Q: What is the target?

A: It is an S24/S26 family peptidase from Coprococcus catus, possibly just one domain of it. The binder is a 72-residue minibinder.

Q: Here are the starting sequences.

Target: MKTISAGTYLPILQALILDGKTVCLNISGSSMAPFLIHQRDSVRLQRPEHPPISGDIVLYQRENGQFILHRICRIKNGFYYMAGDNQTVLEGPVPPKQIFAVVTAVCRKGQWFKAEDPRWQFFAIFWRRMLHLRPIFLFIYTKLSKY

Binder: EEMSKEEVLEFLREASREIERAFPDNIKDIIFMFSEKNGRLVLAVEVETDDREIQREAGEIFARFKRRYLSR

Co-folded model of the target and the binder:
Amino acid sequence: MKTISAGTYLPILQALILDGKTVCLNISGSSMAPFLIHQRDSVRLQRPEHPPISGDIVLYQRENGQFILHRICRIKNGFYYMAGDNQTVLEGPVPPKQIFAVVTAVCRKGQWFKAEDPRWQFFAIFWRRMLHLRPIFLFIYTKLSKY
Amino acid sequence: EEMSKEEVLEFLREASREIERAFPDNIKDIIFMFSEKNGRLVLAVEVETDDREIQREAGEIFARFKRRYLSR
Repeated sequence: MKTISAGTYLPILQALILDGKTVCLNISGSSMAPFLIHQRDSVRLQRPEHPPISGDIVLYQRENGQFILHRICRIKNGFYYMAGDNQTVLEGPVPPKQIFAVVTAVCRKGQWFKAEDPRWQFFAIFWRRMLHLRPIFLFIYTKLSKY
Repeated sequence: EEMSKEEVLEFLREASREIERAFPDNIKDIIFMFSEKNGRLVLAVEVETDDREIQREAGEIFARFKRRYLSR
């Protein structure tokens, strides 16, 4: 029985998205915590129909070939500046051509929702602007977490 | 034995085309599901449709292509 290596799926996913297909991906890593949690949550990805805006979570490819799923925190002079929700330092300038997918829905604790949900809007509007305050809120979050 | 990127794409594209041919006016979207188990990629398909029978039938089509490609 043939198998597919986990290390080769991101280029496959990219090719499908560029073909206009919708892809669902399980979250791996902690950089999008607390909004999206490693191996608990999933995202639905599509090719952007419009230029992504501040607050969107996007999949982009760095110059070195790495695939990154982070939130757009700022757009300036046509360039994008991103951070994972668990991070406090912006990455940028990122040219628009490096962004090939946008998150159109998230599954948190088994429940799917889209941009109109208040949980989404809190992170898209307020959390993305709170880079310097994130350590305080993340510390409080970890103390209030039941694990 | 591992499938190449091209083999996986061929499989997914063929399965997608067959599902679209089987239900040309009843499917809003085909969603490719990527997950990992024990270091291995697990592929599935979810079909966005109002008809539960079509969801089941599309899943059977995908499973048939998956078995064909994984048994090569």

Where do they meet?

A: The target offers its N-terminal loop, M1 to A6, a helix bearing Y9, I12, L13 and L16, and a strand from T22 to N26. The binder lays its first helix against that helix, and its strands pair with the target's strand and loop. All structures and outcomes here are computed rather than measured, with each mutant judged by how a model rates its predicted interface.

Q: Each mutant is compared with the parent, the best design so far, and swaps always name binder residues. What does E36P+L70M do?

A: It comes out ahead in the prediction and becomes the parent. On the binder's first strand, P36 rests against target Y9, whereas E36 lay against A6. On the second helix, M70 trades packing with target K2 for I4, keeping M1 and the backbone bond to K2. Binder F34 also gains target L25, and binder S35 hydrogen-bonds to N26. Added nonpolar contact may help, but neither swap can be credited alone.

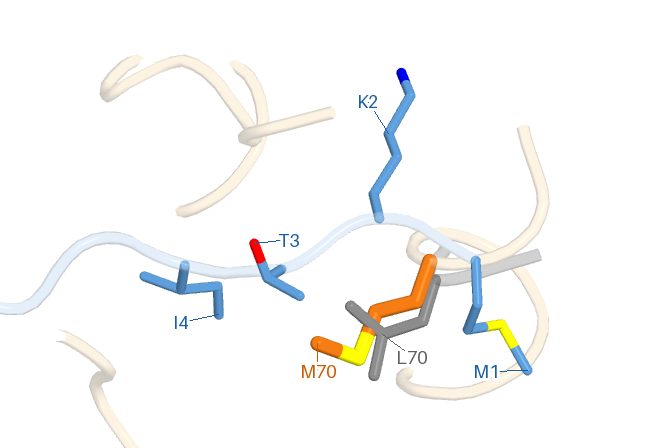
L70M is shown by target M1, K2, T3 and I4, with the old side chain gray, the new one orange and target residues blue. In every panel, a dashed line is a polar contact in that particular model; a bond that most other predictions lack is treated as absent in the text.

Q: What about F34M, on the first strand?

A: The modelled interface is about level, so the parent stays. F34 sits among target Y9, I12, L13, L16, V23 and L25. Methionine keeps the helix contacts but loses V23, L25 and the backbone bonds to C24 and N26, and binder S35 lets go of N26. A flexible nonpolar chain apparently serves about as well as the ring.

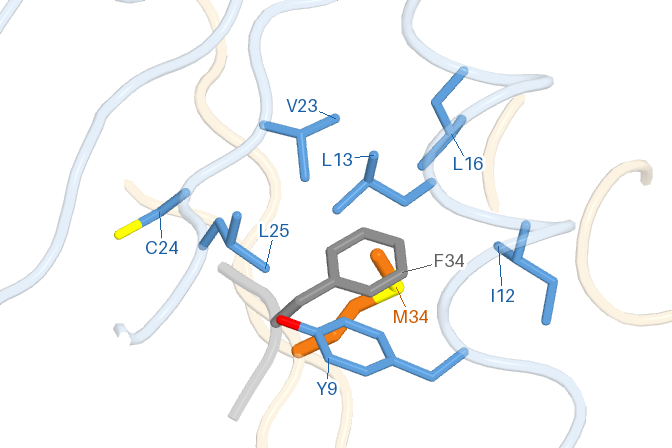
F34M is shown among target Y9, I12, L13, L16 and V23 to L25.

Q: And I30N, earlier on that strand?

A: This mutant is expected to be a weaker binder. Either residue only grazes target T22. Elsewhere, binder E1, L12 and F34 lose contact with target K2, L16 and L25 respectively, while P36 gains a backbone bond to Q39. Isoleucine favors strands more than asparagine does, so the effect may run through the binder's fold.

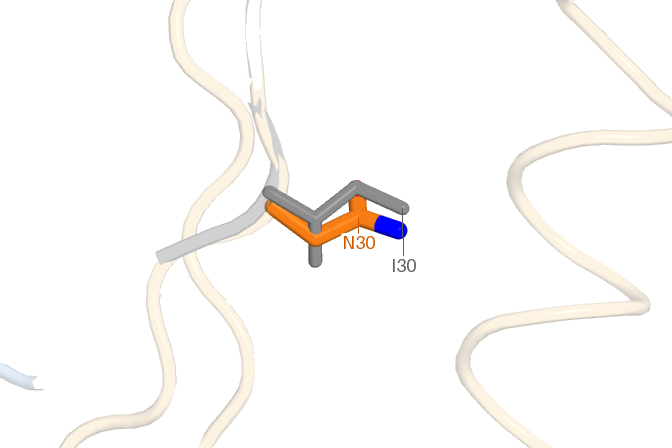
I30N is shown with no target residue close enough to draw.

Q: How does E20L, on the first helix, fare?

A: The prediction is essentially unchanged, and the swap is not kept. E20 forms a salt bridge with target K21 in the starting design but only brushes it in the parent. Leucine makes no lasting contact, while binder E2 picks up target S5. The charge seems dispensable.

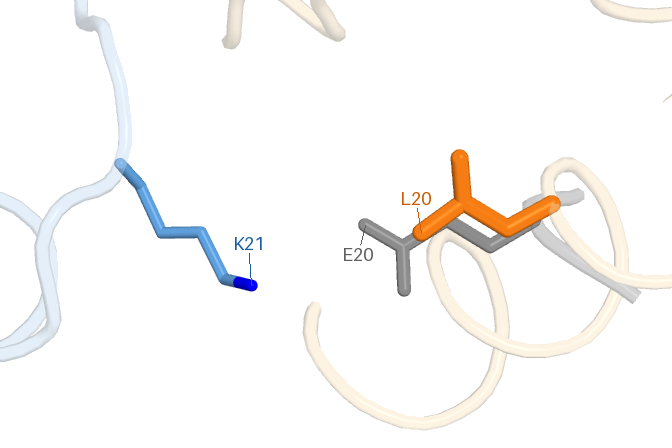
E20L is shown near target K21.

Q: What happens with L41Q, on the second strand?

A: The modelled interface deteriorates. Glutamine keeps leucine's backbone bond to target I4 and its contacts with I4 and Y9. However, binder M3 loses target I4, F34 loses L25, and P36 shifts from Y9 to N26. A polar amide probably suits this oily patch less well.

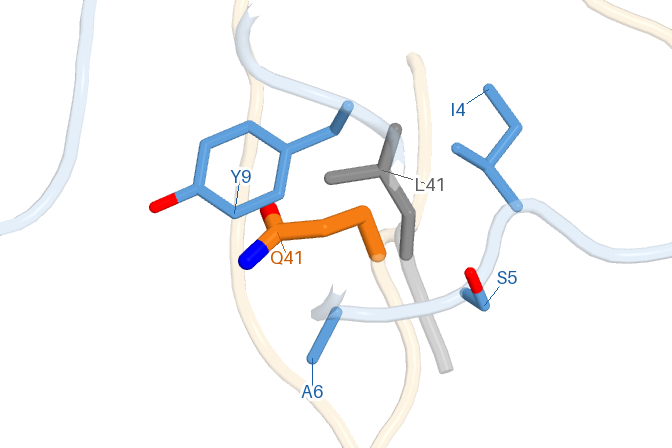
L41Q is shown beside target I4, S5, A6 and Y9.

Q: And F34D?

A: It falls far behind in the prediction, and the model cannot place the binder reliably. Aspartate would put a short, charged group where phenylalanine fills a hydrophobic pocket, probably at a heavy cost in lost water contacts.

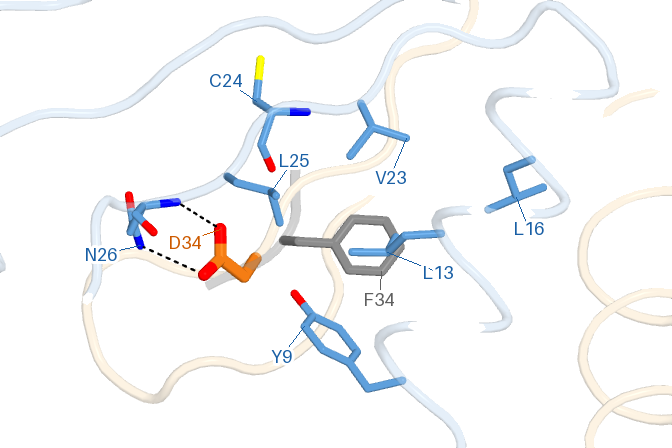
F34D is shown among target Y9, L13, L16 and V23 to N26.

Q: What does F32L, also on the first strand, do?

A: The mutant is expected to be a stronger binder and becomes the parent. Like phenylalanine, leucine lies against target L16 and K21 and keeps the backbone bonds to T22 and C24. Binder F34 loses target L25. The smaller nonpolar side chain may fit more comfortably, though the contacts do not explain the gain.

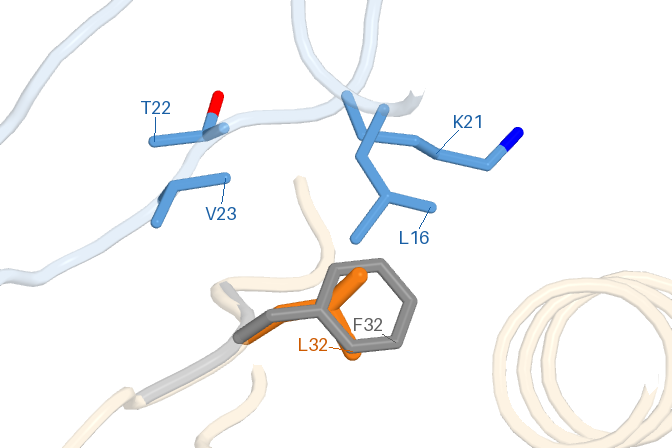
F32L is shown beside target L16, K21, T22 and V23.

Q: How about R40N, on the second strand?

A: The modelled interface deteriorates sharply, leaving no dependable placement. In the parent, R40 only skims target T3, I4 and A6, too little to explain such a drop.

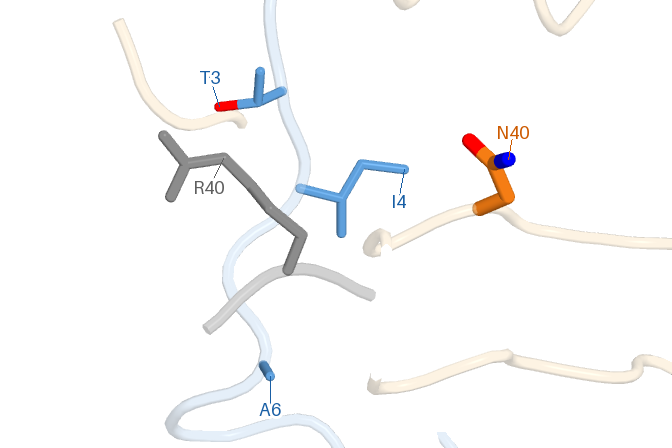
R40N, laid onto the parent's pose, is shown near target T3, I4 and A6.

Q: And R40Y?

A: It too comes out far behind in the prediction, with its position on the target uncertain. Neither a small amide nor a large ring replaces arginine, so its charge or flexible reach may matter, though its light contacts cannot confirm that.

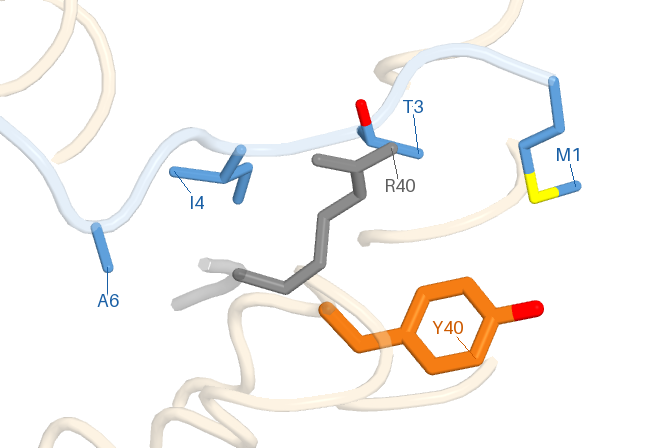
R40Y, laid onto the parent's pose, is shown near target M1, T3, I4 and A6.

Q: What about M3R, in the opening loop?

A: A much weaker binder is expected, and the model settles on no trustworthy arrangement. M3 nestles against target K2 and I4 and bonds to the backbone of T3. Arginine would bring positive charge beside a lysine and a nonpolar side chain, a plausible mismatch with both.

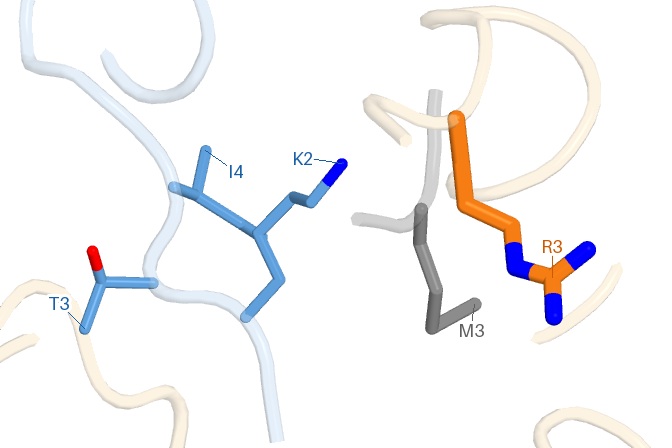
M3R is shown beside target K2, T3 and I4.

Q: And next door, E2H?

A: The modelled interface deteriorates greatly, and the binder's placement becomes unreliable. E2 has only glancing contact with target T3 and S5, which leaves the loss unexplained.

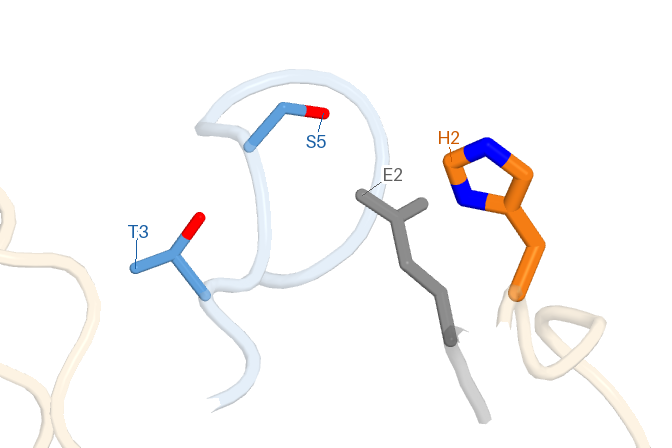
E2H is shown near target T3 and S5.

Q: What does F34Y do?

A: It lands far behind in the prediction, without a credible docking position. Tyrosine adds just a hydroxyl to the ring held by target Y9, I12, L13, L16 and V23. Since methionine is tolerated and aspartate is not, the pocket seems to reject polar groups, and it may also lack room for the longer ring system.

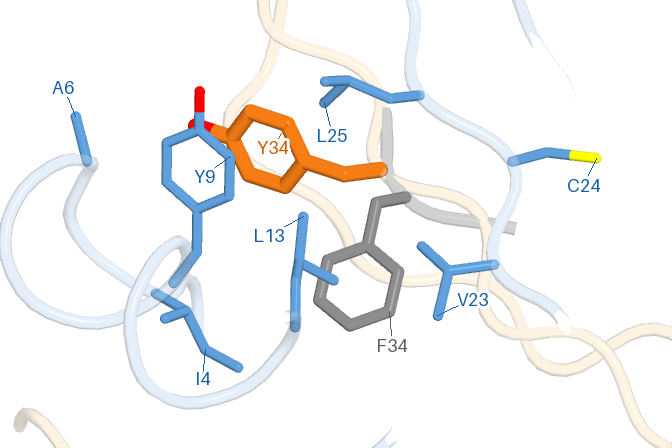
F34Y is shown among target I4, A6, Y9, L13 and V23 to L25.

Q: How about L12Q+Y69Q, one on each helix?

A: This pair is expected to give a much weaker binder, which the model cannot dock with confidence. In the parent, L12 leans on target L16, while Y69 hardly reaches K2. Two glutamines could disturb the hydrophobic interface or the binder's own packing, but their effects cannot be separated.

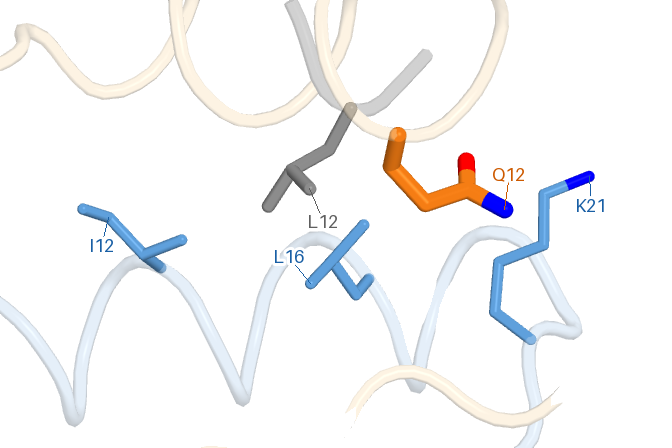
L12Q is shown near target I12, L16 and K21.

Q: And R72H, at the binder's C-terminus?

A: The prediction puts it far behind, with no reliable pose. R72 is only just in contact with target K2, so the contacts offer no clear reason.

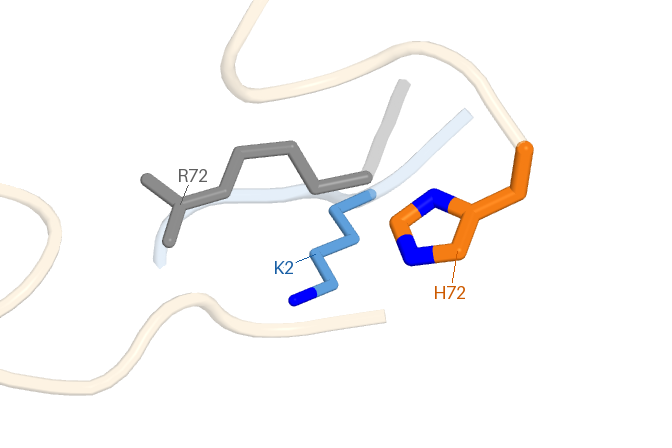
R72H, laid onto the parent's pose, is shown near target K2.

Q: What happens with L32K?

A: The modelled interface deteriorates. Lysine loses leucine's contacts with target L16 and K21 and the backbone bonds to T22 and C24, merely brushing C24. The strand seems to shift: binder D29 and M33 lose their target contacts, I30 and I31 engage T22 differently, and S16 bonds to K21. Positive charge probably sits poorly between target L16 and K21, where leucine and phenylalanine both fit.

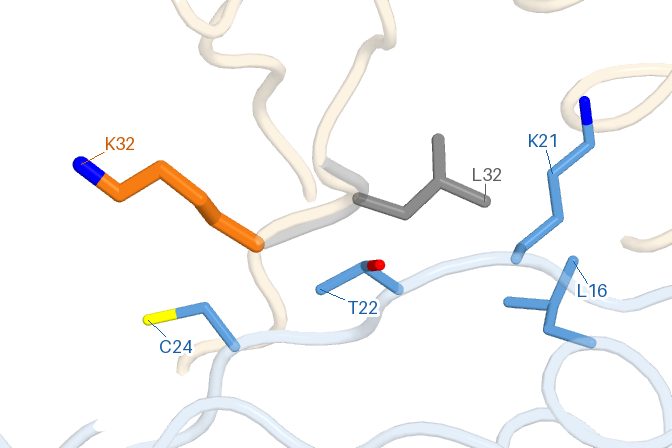
L32K is shown beside target L16, K21, T22 and C24.

Q: And R13Y, on the first helix?

A: It comes out ahead in the prediction and is kept. R13 forms a salt bridge with target D19. Tyrosine hydrogen-bonds to D19 instead and lies against L16, D19 and K21, while binder L12 loses L16 and L32 loses K21. The ring probably helps by covering nonpolar surface while retaining a polar link.

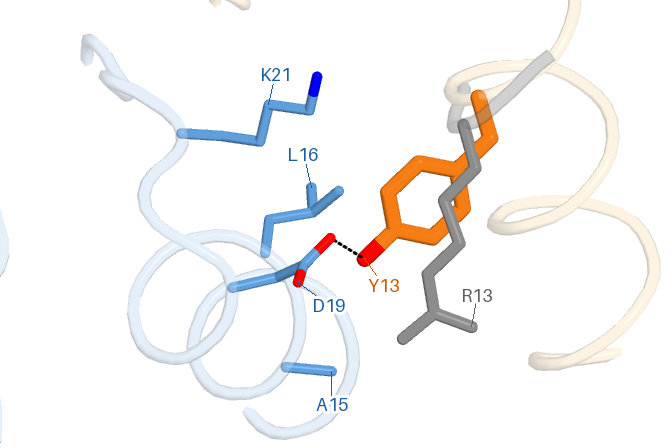
R13Y is shown beside target A15, L16, D19 and K21.

Q: Which design is best overall?

A: The one carrying E36P+L70M+F32L+R13Y. It is expected to be a much stronger binder than the start, and its predicted interface is confident.

Final design: EEMSKEEVLEFLYEASREIERAFPDNIKDIILMFSPKNGRLVLAVEVETDDREIQREAGEIFARFKRRYMSR

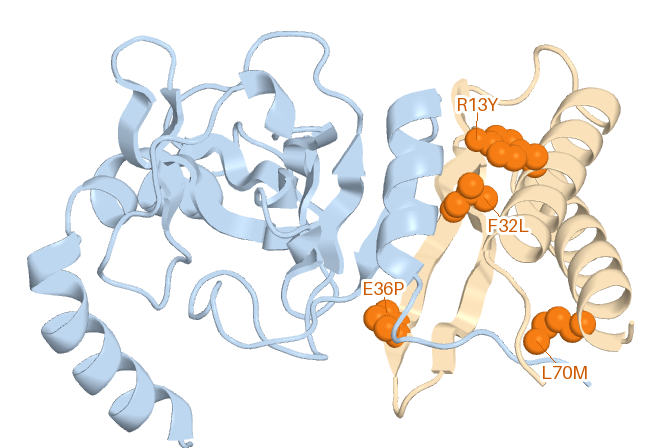
The final complex shows the target in pale blue, the binder in pale orange and the changed side chains as orange spheres.

Q: What does this target want from a binder?

A: The predictions favor nonpolar cover for target I4, Y9, I12, L13 and L16, framed by backbone pairing with the N-terminal loop and the T22 to N26 strand. On the binder, that means phenylalanine or methionine at 34, leucine at 32 and 41, methionine at 3, and tyrosine at 13 to reach target D19. P36 and M70 are favored as a pair, while position 20 tolerates losing its charge.

The predictions disfavor charged or polar replacements at 3, 30, 32, 34 and 41, even one added hydroxyl at 34, as well as glutamines at 12 and 69 together. They also favor leaving binder E2, R40 and R72 in place, despite how lightly these touch the target.